# Designing an antibody against a STAS domain

Our target is a STAS domain-containing protein from Planctomycetota: MPADYPPEIVKEGQVTVVALGPEYENLDEPRLDALTEVLLQVAETASPPVVVLDLSHTLFFGSAFIEVIFRMWNRLNHRDGGRFCICGLSEYCTEVLQVTHLDKLWETYANRDEAIKALNS

Our starting antibody Fv, with heavy and light chains each numbered sequentially: VH: QVQLVESGGGVVQPGRSLRLSCAASGFTFSSYHMHWVRQAPGKGLEWVAVMYYKKDSGDYVDSVKGRFTISRDNSKNTLYLQMNRLRAEDTAVYYCARESFYEEDGDKIYDGFGLDVWGQGTTVTVSS VL: DIQMTQSPSSLSASVGDRVTITCRASQGIASFFGWYQQKPGKAPKRLIYAASNLTSGVPSRFSGSGSGTEFTLTISSVQPEDFVTYYCLQAFSLPWTFGGGTKVEIK

The two are predicted to dock like this:
Amino acid sequence: MPADYPPEIVKEGQVTVVALGPEYENLDEPRLDALTEVLLQVAETASPPVVVLDLSHTLFFGSAFIEVIFRMWNRLNHRDGGRFCICGLSEYCTEVLQVTHLDKLWETYANRDEAIKALNS
Amino acid sequence: QVQLVESGGGVVQPGRSLRLSCAASGFTFSSYHMHWVRQAPGKGLEWVAVMYYKKDSGDYVDSVKGRFTISRDNSKNTLYLQMNRLRAEDTAVYYCARESFYEEDGDKIYDGFGLDVWGQGTTVTVSS
Amino acid sequence: DIQMTQSPSSLSASVGDRVTITCRASQGIASFFGWYQQKPGKAPKRLIYAASNLTSGVPSRFSGSGSGTEFTLTISSVQPEDFVTYYCLQAFSLPWTFGGGTKVEIK
């Protein structure tokens, strides 16, 4: 069994959306190991390798989860045609990406619909 | 083969300006974030600024914001640091450094964090 | 800003000794961390990236460990060329910050 609260994984056209539920409002270390396994498996197996990470229910995350996002992104980048973006960032999480300058590596969108539209273009 | 060479250092009075250059060779310069790091005489290392590879913008340590401007010219494989209103505390050796990425088959692959290539530095002395 | 507390600021060792240097981050930085060596009059050189990975061409006597807030550089059998200064760097959030440095001196 994957994480106790598995993410929603849906395919919208060619885009795989991985959405974290409200149980992940605070992404802290007790839940990260099982979630990490699921997220990295999506990054390795999504076909085509075009993924949106939907964080619309997440208010806070720290350096441990940022490393998970980085590992997802790297695995997608190693695949032919790989694309990755994030949607639904809280104001706090937006600032975290800015101070780490990872907002310069990853495209972000306000919501899932905008992210899907961008990845389908 | 991969090389960064800084130039433009010198001795200047407080309040004056200098422009540092960093000539890059041996890699696809336009694909990398580039940094300036400085070291005051007898002191440790201090991160100064970053220039992003996809943006026409950078970020700075608070002590230089509004006075220093980082920029790049990808057609010349050159990174710049315009230093205005220099102060005595800006006295240091200034290093140009490359943020750690590598490319494989045209893809950028992040191999770790930090600064994997450094120039030899150029010295800036601000004194009256 | 994230503060990096590096210790000791200096140490004395004999050739062949095991040397350990530590850095502590003021908040969690996962593995966004590296170790750098600087010889007198030279630019720094990266030894370790992502907390534990040895940079190509760096001797295997160097190793790094840690994650989160506490990180260690170990030189298993220090050699004459290793009596120089070492810095840690957090590369998690801007501004990036170095530790204060550790000078390794011959005893």

Every structure and binding effect here is a computed estimate that experiments would have to confirm.

## Round 1

The binder with heavy S57->E/F113->I should bind the target far more avidly than the starting design. In CDR-H2, the serine only grazes target K104, while the longer, negative glutamate forms a salt bridge with it. In CDR-H3, isoleucine takes over the phenylalanine's contact with target F70.

Heavy F101 now meets F70 too, and heavy H33 and K54 reach target L105, although heavy Y110 loses its contacts. The charge pair plausibly helps, but we cannot divide the credit. Both swaps go forward in the running best.

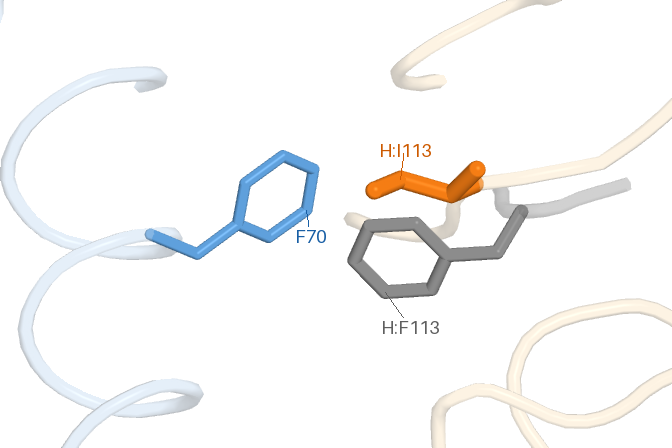
Heavy F113->I beside target F70, with the old side chain gray, the new one orange and the target blue. In every panel, a dashed line is a polar contact in that particular model; only those that persist from model to model count as bonds in the text.

## Round 2

With light A30->S/S31->R, predicted binding goes down sharply. In CDR-L1, A30 lies against target S63 and E67, and its backbone hydrogen-bonds to S63. Serine keeps only the packing against S63.

You might expect arginine to pair with the acidic E67, which S31 brushes, but it finds no lasting partner. Heavy F101 also loses its hold on target F70 and N74. We keep the running best.

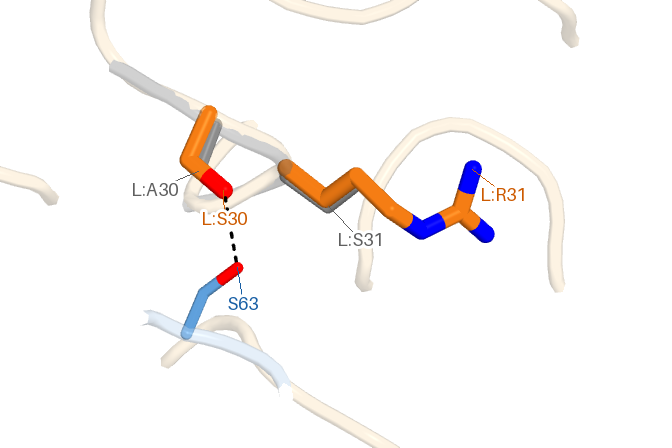
Light A30->S/S31->R near target S63, with the old binder laid onto the new pose.

## Round 3

Heavy E57->Y/light F32->D leaves us with a much weaker predicted binder, with no reliable placement on the target. Tyrosine gives up the charge that pairs with target K104. Light F32 rests against target I66, E67 and F70, so aspartate would put a negative charge beside greasy side chains and another acid. Either could hurt, and we drop both.

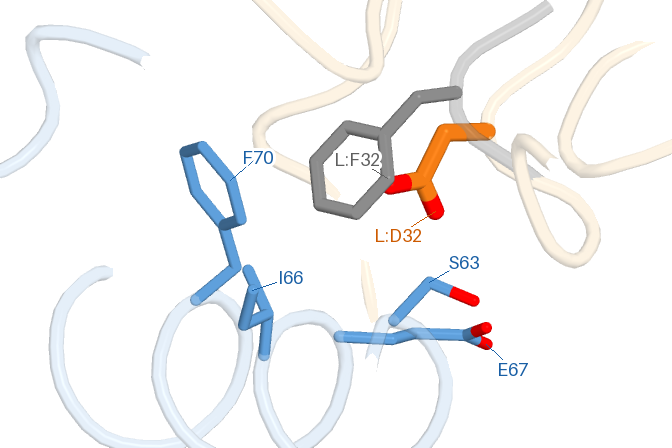
Light F32->D with target S63, I66, E67 and F70.

## Round 4

The binder with light F32->W/L94->I should bind far less avidly than the running best, and again its position is uncertain. Tryptophan stays aromatic but may be too bulky beside target I66 and F70. In CDR-L3, L94 touches target H101 and makes a backbone-to-backbone hydrogen bond with target V99, which isoleucine's branch near the backbone could disturb. Neither swap stays.

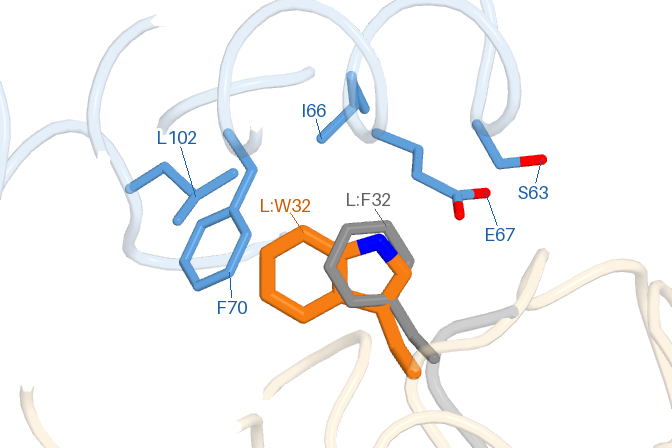
Light F32->W with target S63, I66, E67, F70 and L102.

## Round 5

For heavy E57->D/light I29->L, computed binding falls steeply. Yet the shorter aspartate still makes the salt bridge with target K104, and leucine skims target S63 just as isoleucine does.

The losses lie farther off: heavy F101 gives up its backbone hydrogen bond to target N74, and heavy Y102 and I109 leave target H78. The local contacts don't explain this, and we stay with the running best.

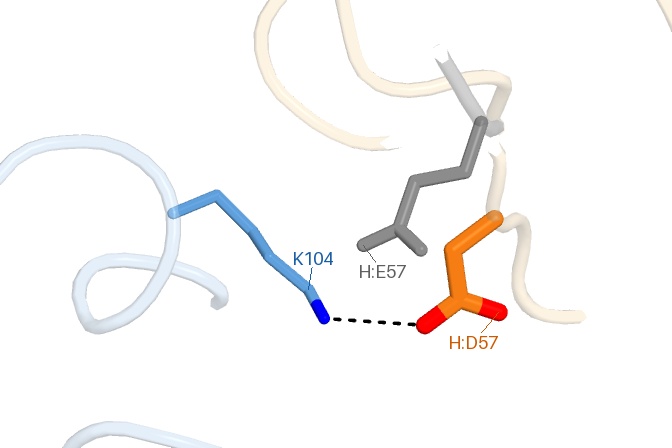
Heavy E57->D beside target K104.

## Round 6

Heavy I109->Y/light S93->E makes for a much weaker binder in the prediction. In CDR-H3, the larger tyrosine keeps isoleucine's contact with target H78 and adds target N74. Glutamate, like serine, sits against target V99.

Meanwhile, heavy F101 loses target W73 and its hydrogen bond to N74, and heavy K54 loses its bond to the backbone of target L105. The ring may crowd its neighbours, or the charge may suit the nonpolar valine poorly. We discard both.

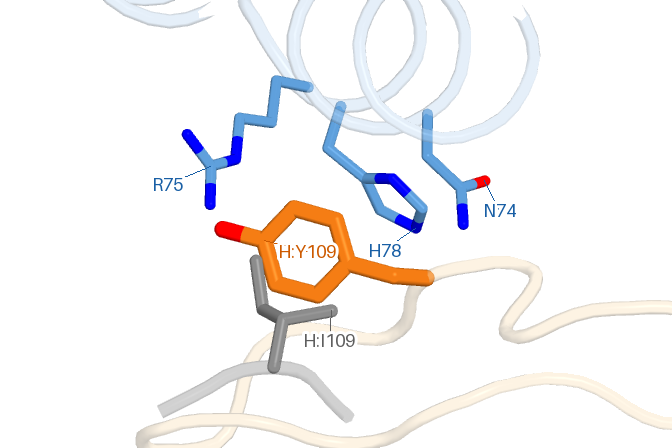
Heavy I109->Y with target N74, R75 and H78, with the old binder laid onto the new pose.

## Round 7

The binder with heavy E57->Y/light I29->F should bind less avidly than the running best. Tyrosine lies against target K104 but cannot form a salt bridge, and heavy K54 again loses its hydrogen bond to target L105. Phenylalanine makes fuller contact with target S63, evidently without making up the difference, so we keep neither.

Notice that Y57 allows a defined pose here, which points to light F32->D as the likelier reason for losing it in round 3.

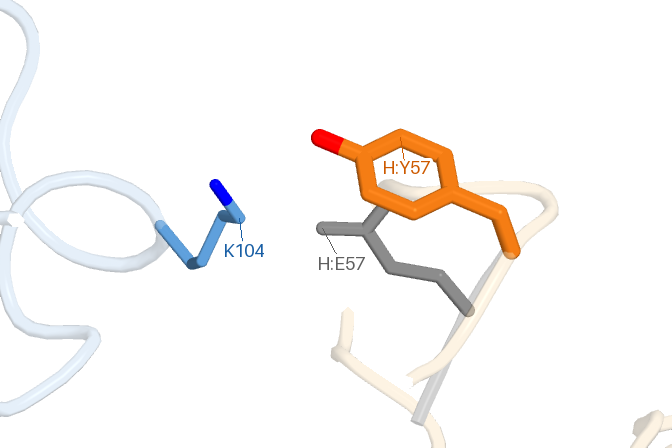
Heavy E57->Y beside target K104.

## Round 8

With heavy S100->V/light F92->L, predicted binding goes up. Heavy position 100, in CDR-H3, makes no sustained target contact with either side chain. In CDR-L3, the smaller leucine meets the same target residues as phenylalanine: S63, I66 and T100.

Nearby, light S93 gains target T100, and heavy K54 settles against target L105. Perhaps leucine fits more comfortably, or valine steadies its loop. This becomes the running best.

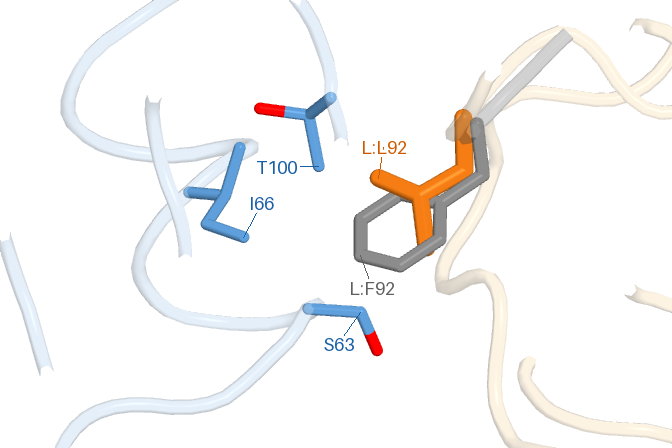
Light F92->L with target S63, I66 and T100.

## Round 9

Heavy H33->D/I109->L leaves the design a stronger predicted binder. In CDR-H1, histidine rests on target L105, whereas aspartate only grazes L105 and target H101. Leucine preserves isoleucine's contact with target H78, and light S93 slips off target T100.

These contacts offer no clear reason for the gain. Both swaps join the running best.

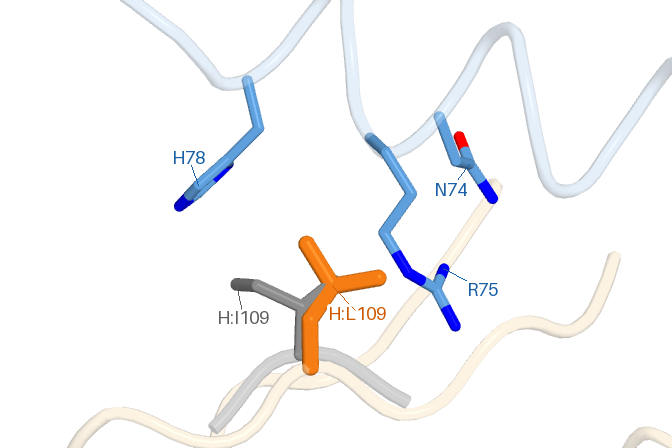
Heavy I109->L with target N74, R75 and H78.

## Round 10

The binder with heavy D111->I/light F32->Y should bind far less avidly than the running best, and it has no dependable pose. In CDR-H3, D111 forms salt bridges with target R71 and R75 and a hydrogen bond with target N74. Isoleucine can supply none of these.

Tyrosine, meanwhile, adds a polar hydroxyl to a ring that nestles among target I66, E67, F70 and L102. Both are plausible liabilities, and we leave them behind.

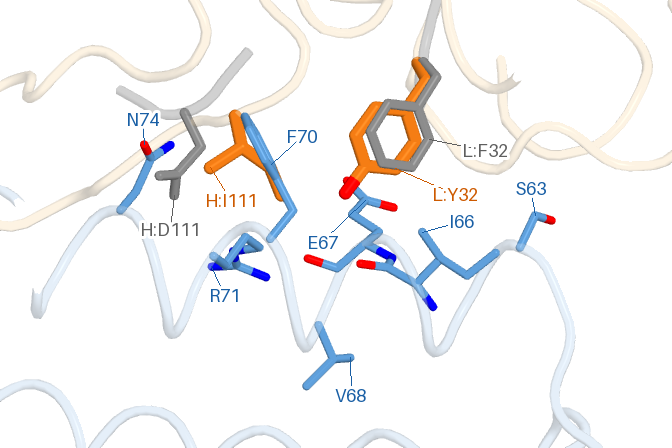
Light F32->Y/heavy D111->I, laid onto the earlier pose, with target residues including I66, F70, R71 and N74.

## Round 11

For heavy K55->Q/I113->L, expected binding drops sharply, and the binder cannot be placed with confidence. In CDR-H2, K55 lies along target K104 and forms a salt bridge with target E107, which neutral glutamine cannot do. Leucine stays hydrophobic but changes the shape offered to target F70. We cannot separate the effects, and the running best stands.

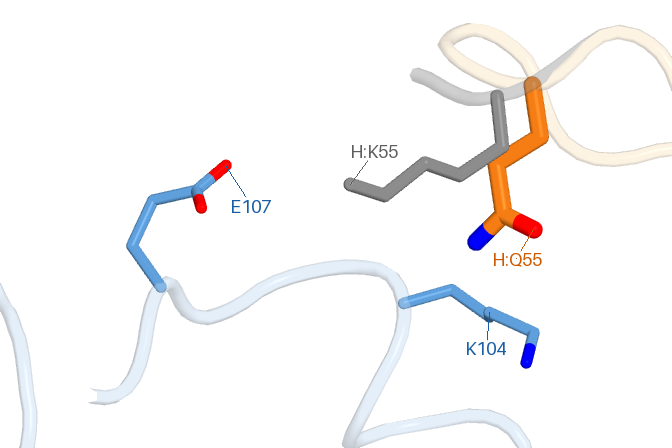
Heavy K55->Q, laid onto the earlier pose, with target K104 and E107.

## Round 12

Heavy K55->V/E99->H gives us a weaker predicted binder. Valine still touches target K104, but the salt bridge to target E107 is gone. In CDR-H3, E99 brushes target H101, while histidine makes no persistent contact.

The lost charge pair may contribute, although the surviving pose suggests that it is not essential for docking. We take neither swap forward.

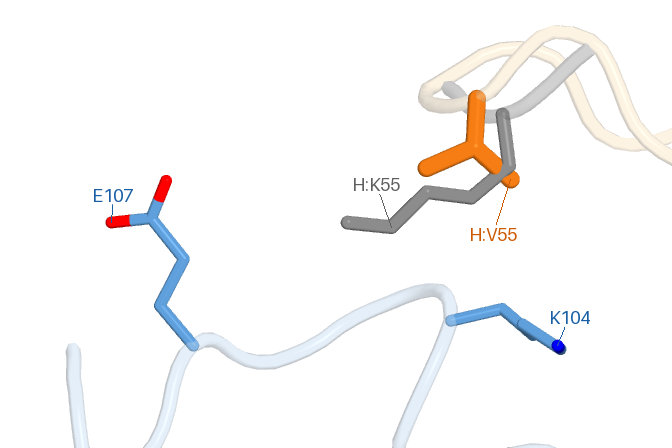
Heavy K55->V with target K104 and E107.

## Round 13

The binder with heavy Y102->F/light G28->N should bind much less avidly than the running best. Y102, in CDR-H3, leans on target H78, and G28, in CDR-L1, hydrogen-bonds through its backbone to target S63. Neither replacement holds on to the target.

The binder shifts, and light A30 loses its own bond to S63. Glycine may permit a backbone shape this loop needs, though the missing tyrosine hydroxyl could matter too. We keep the running best.

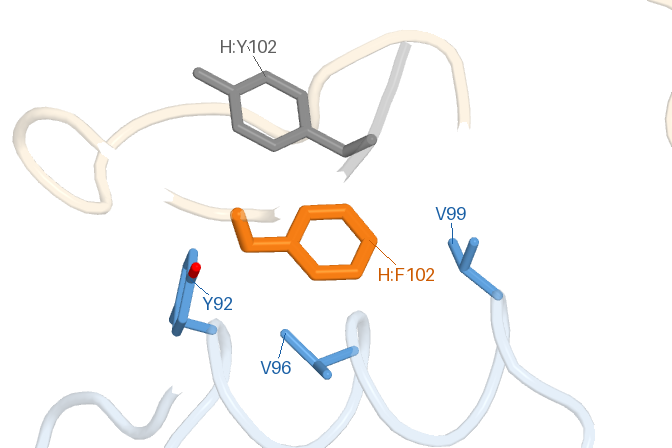
Heavy Y102->F with target Y92, V96 and V99, with the old binder laid onto the new pose.

## Round 14

With heavy K55->R/light F32->A, predicted binding goes far down, and no trustworthy pose emerges. Arginine keeps the positive charge that suits target E107, though in a different shape. Alanine removes the ring that meets target I66, E67, F70 and L102.

Every replacement of light F32 comes with a lost pose, which suggests a close fit, although each has a second swap alongside it. We drop this pair too.

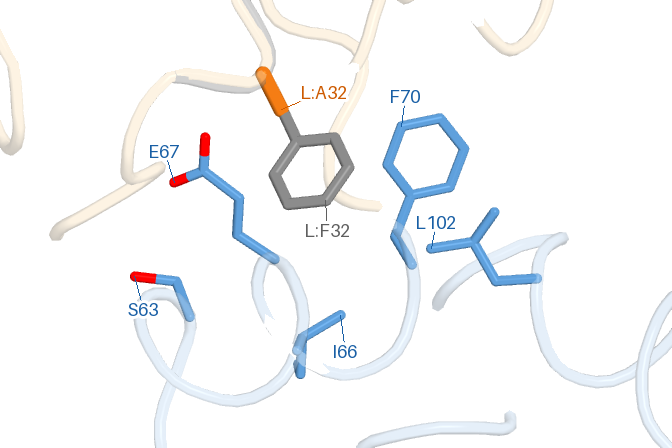
Light F32->A, laid onto the earlier pose, with target S63, I66, E67, F70 and L102.

## What this target wants

The best design comes from round 9 and carries heavy H33->D/S57->E/S100->V/I109->L/F113->I and light F92->L. It has a confidently modelled interface and is predicted to bind far better than the start.

Here is its sequence: VH: QVQLVESGGGVVQPGRSLRLSCAASGFTFSSYDMHWVRQAPGKGLEWVAVMYYKKDEGDYVDSVKGRFTISRDNSKNTLYLQMNRLRAEDTAVYYCAREVFYEEDGDKLYDGIGLDVWGQGTTVTVSS VL: DIQMTQSPSSLSASVGDRVTITCRASQGIASFFGWYQQKPGKAPKRLIYAASNLTSGVPSRFSGSGSGTEFTLTISSVQPEDFVTYYCLQALSLPWTFGGGTKVEIK

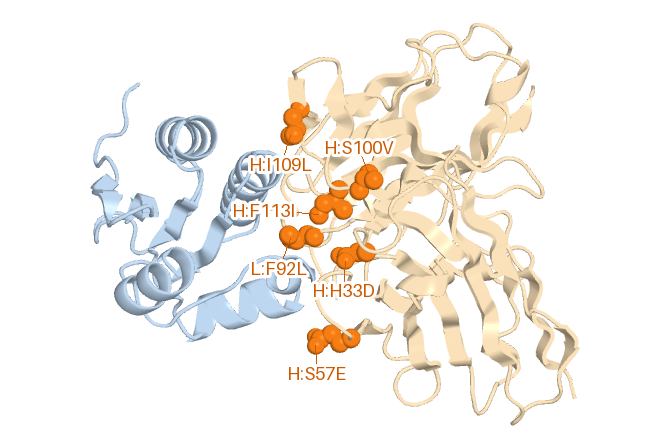
The final complex, with the target pale blue, the binder pale orange and changed side chains as orange spheres.

Remembering that the swaps come in pairs, what do the predictions favor? First, they favor well-fitted hydrophobic side chains on the target's helices: phenylalanines at light 32 and heavy 101 and isoleucine at heavy 113 around target F70, leucine at light 92 against target I66, and heavy L109 and Y102 against target H78.

Second, they favor complementary charges: heavy E57 for target K104, heavy K55 for target E107, and heavy D111 for target R71 and R75.

Third, they favor keeping the backbone hydrogen bonds from light G28 and A30 to target S63, light L94 to target V99, and heavy F101 to target N74.

They argue against replacing light F32, removing those charges, or enlarging the small residues of CDR-L1. And avoid treating an extra contact as progress in itself, because it can come with losses elsewhere in the interface.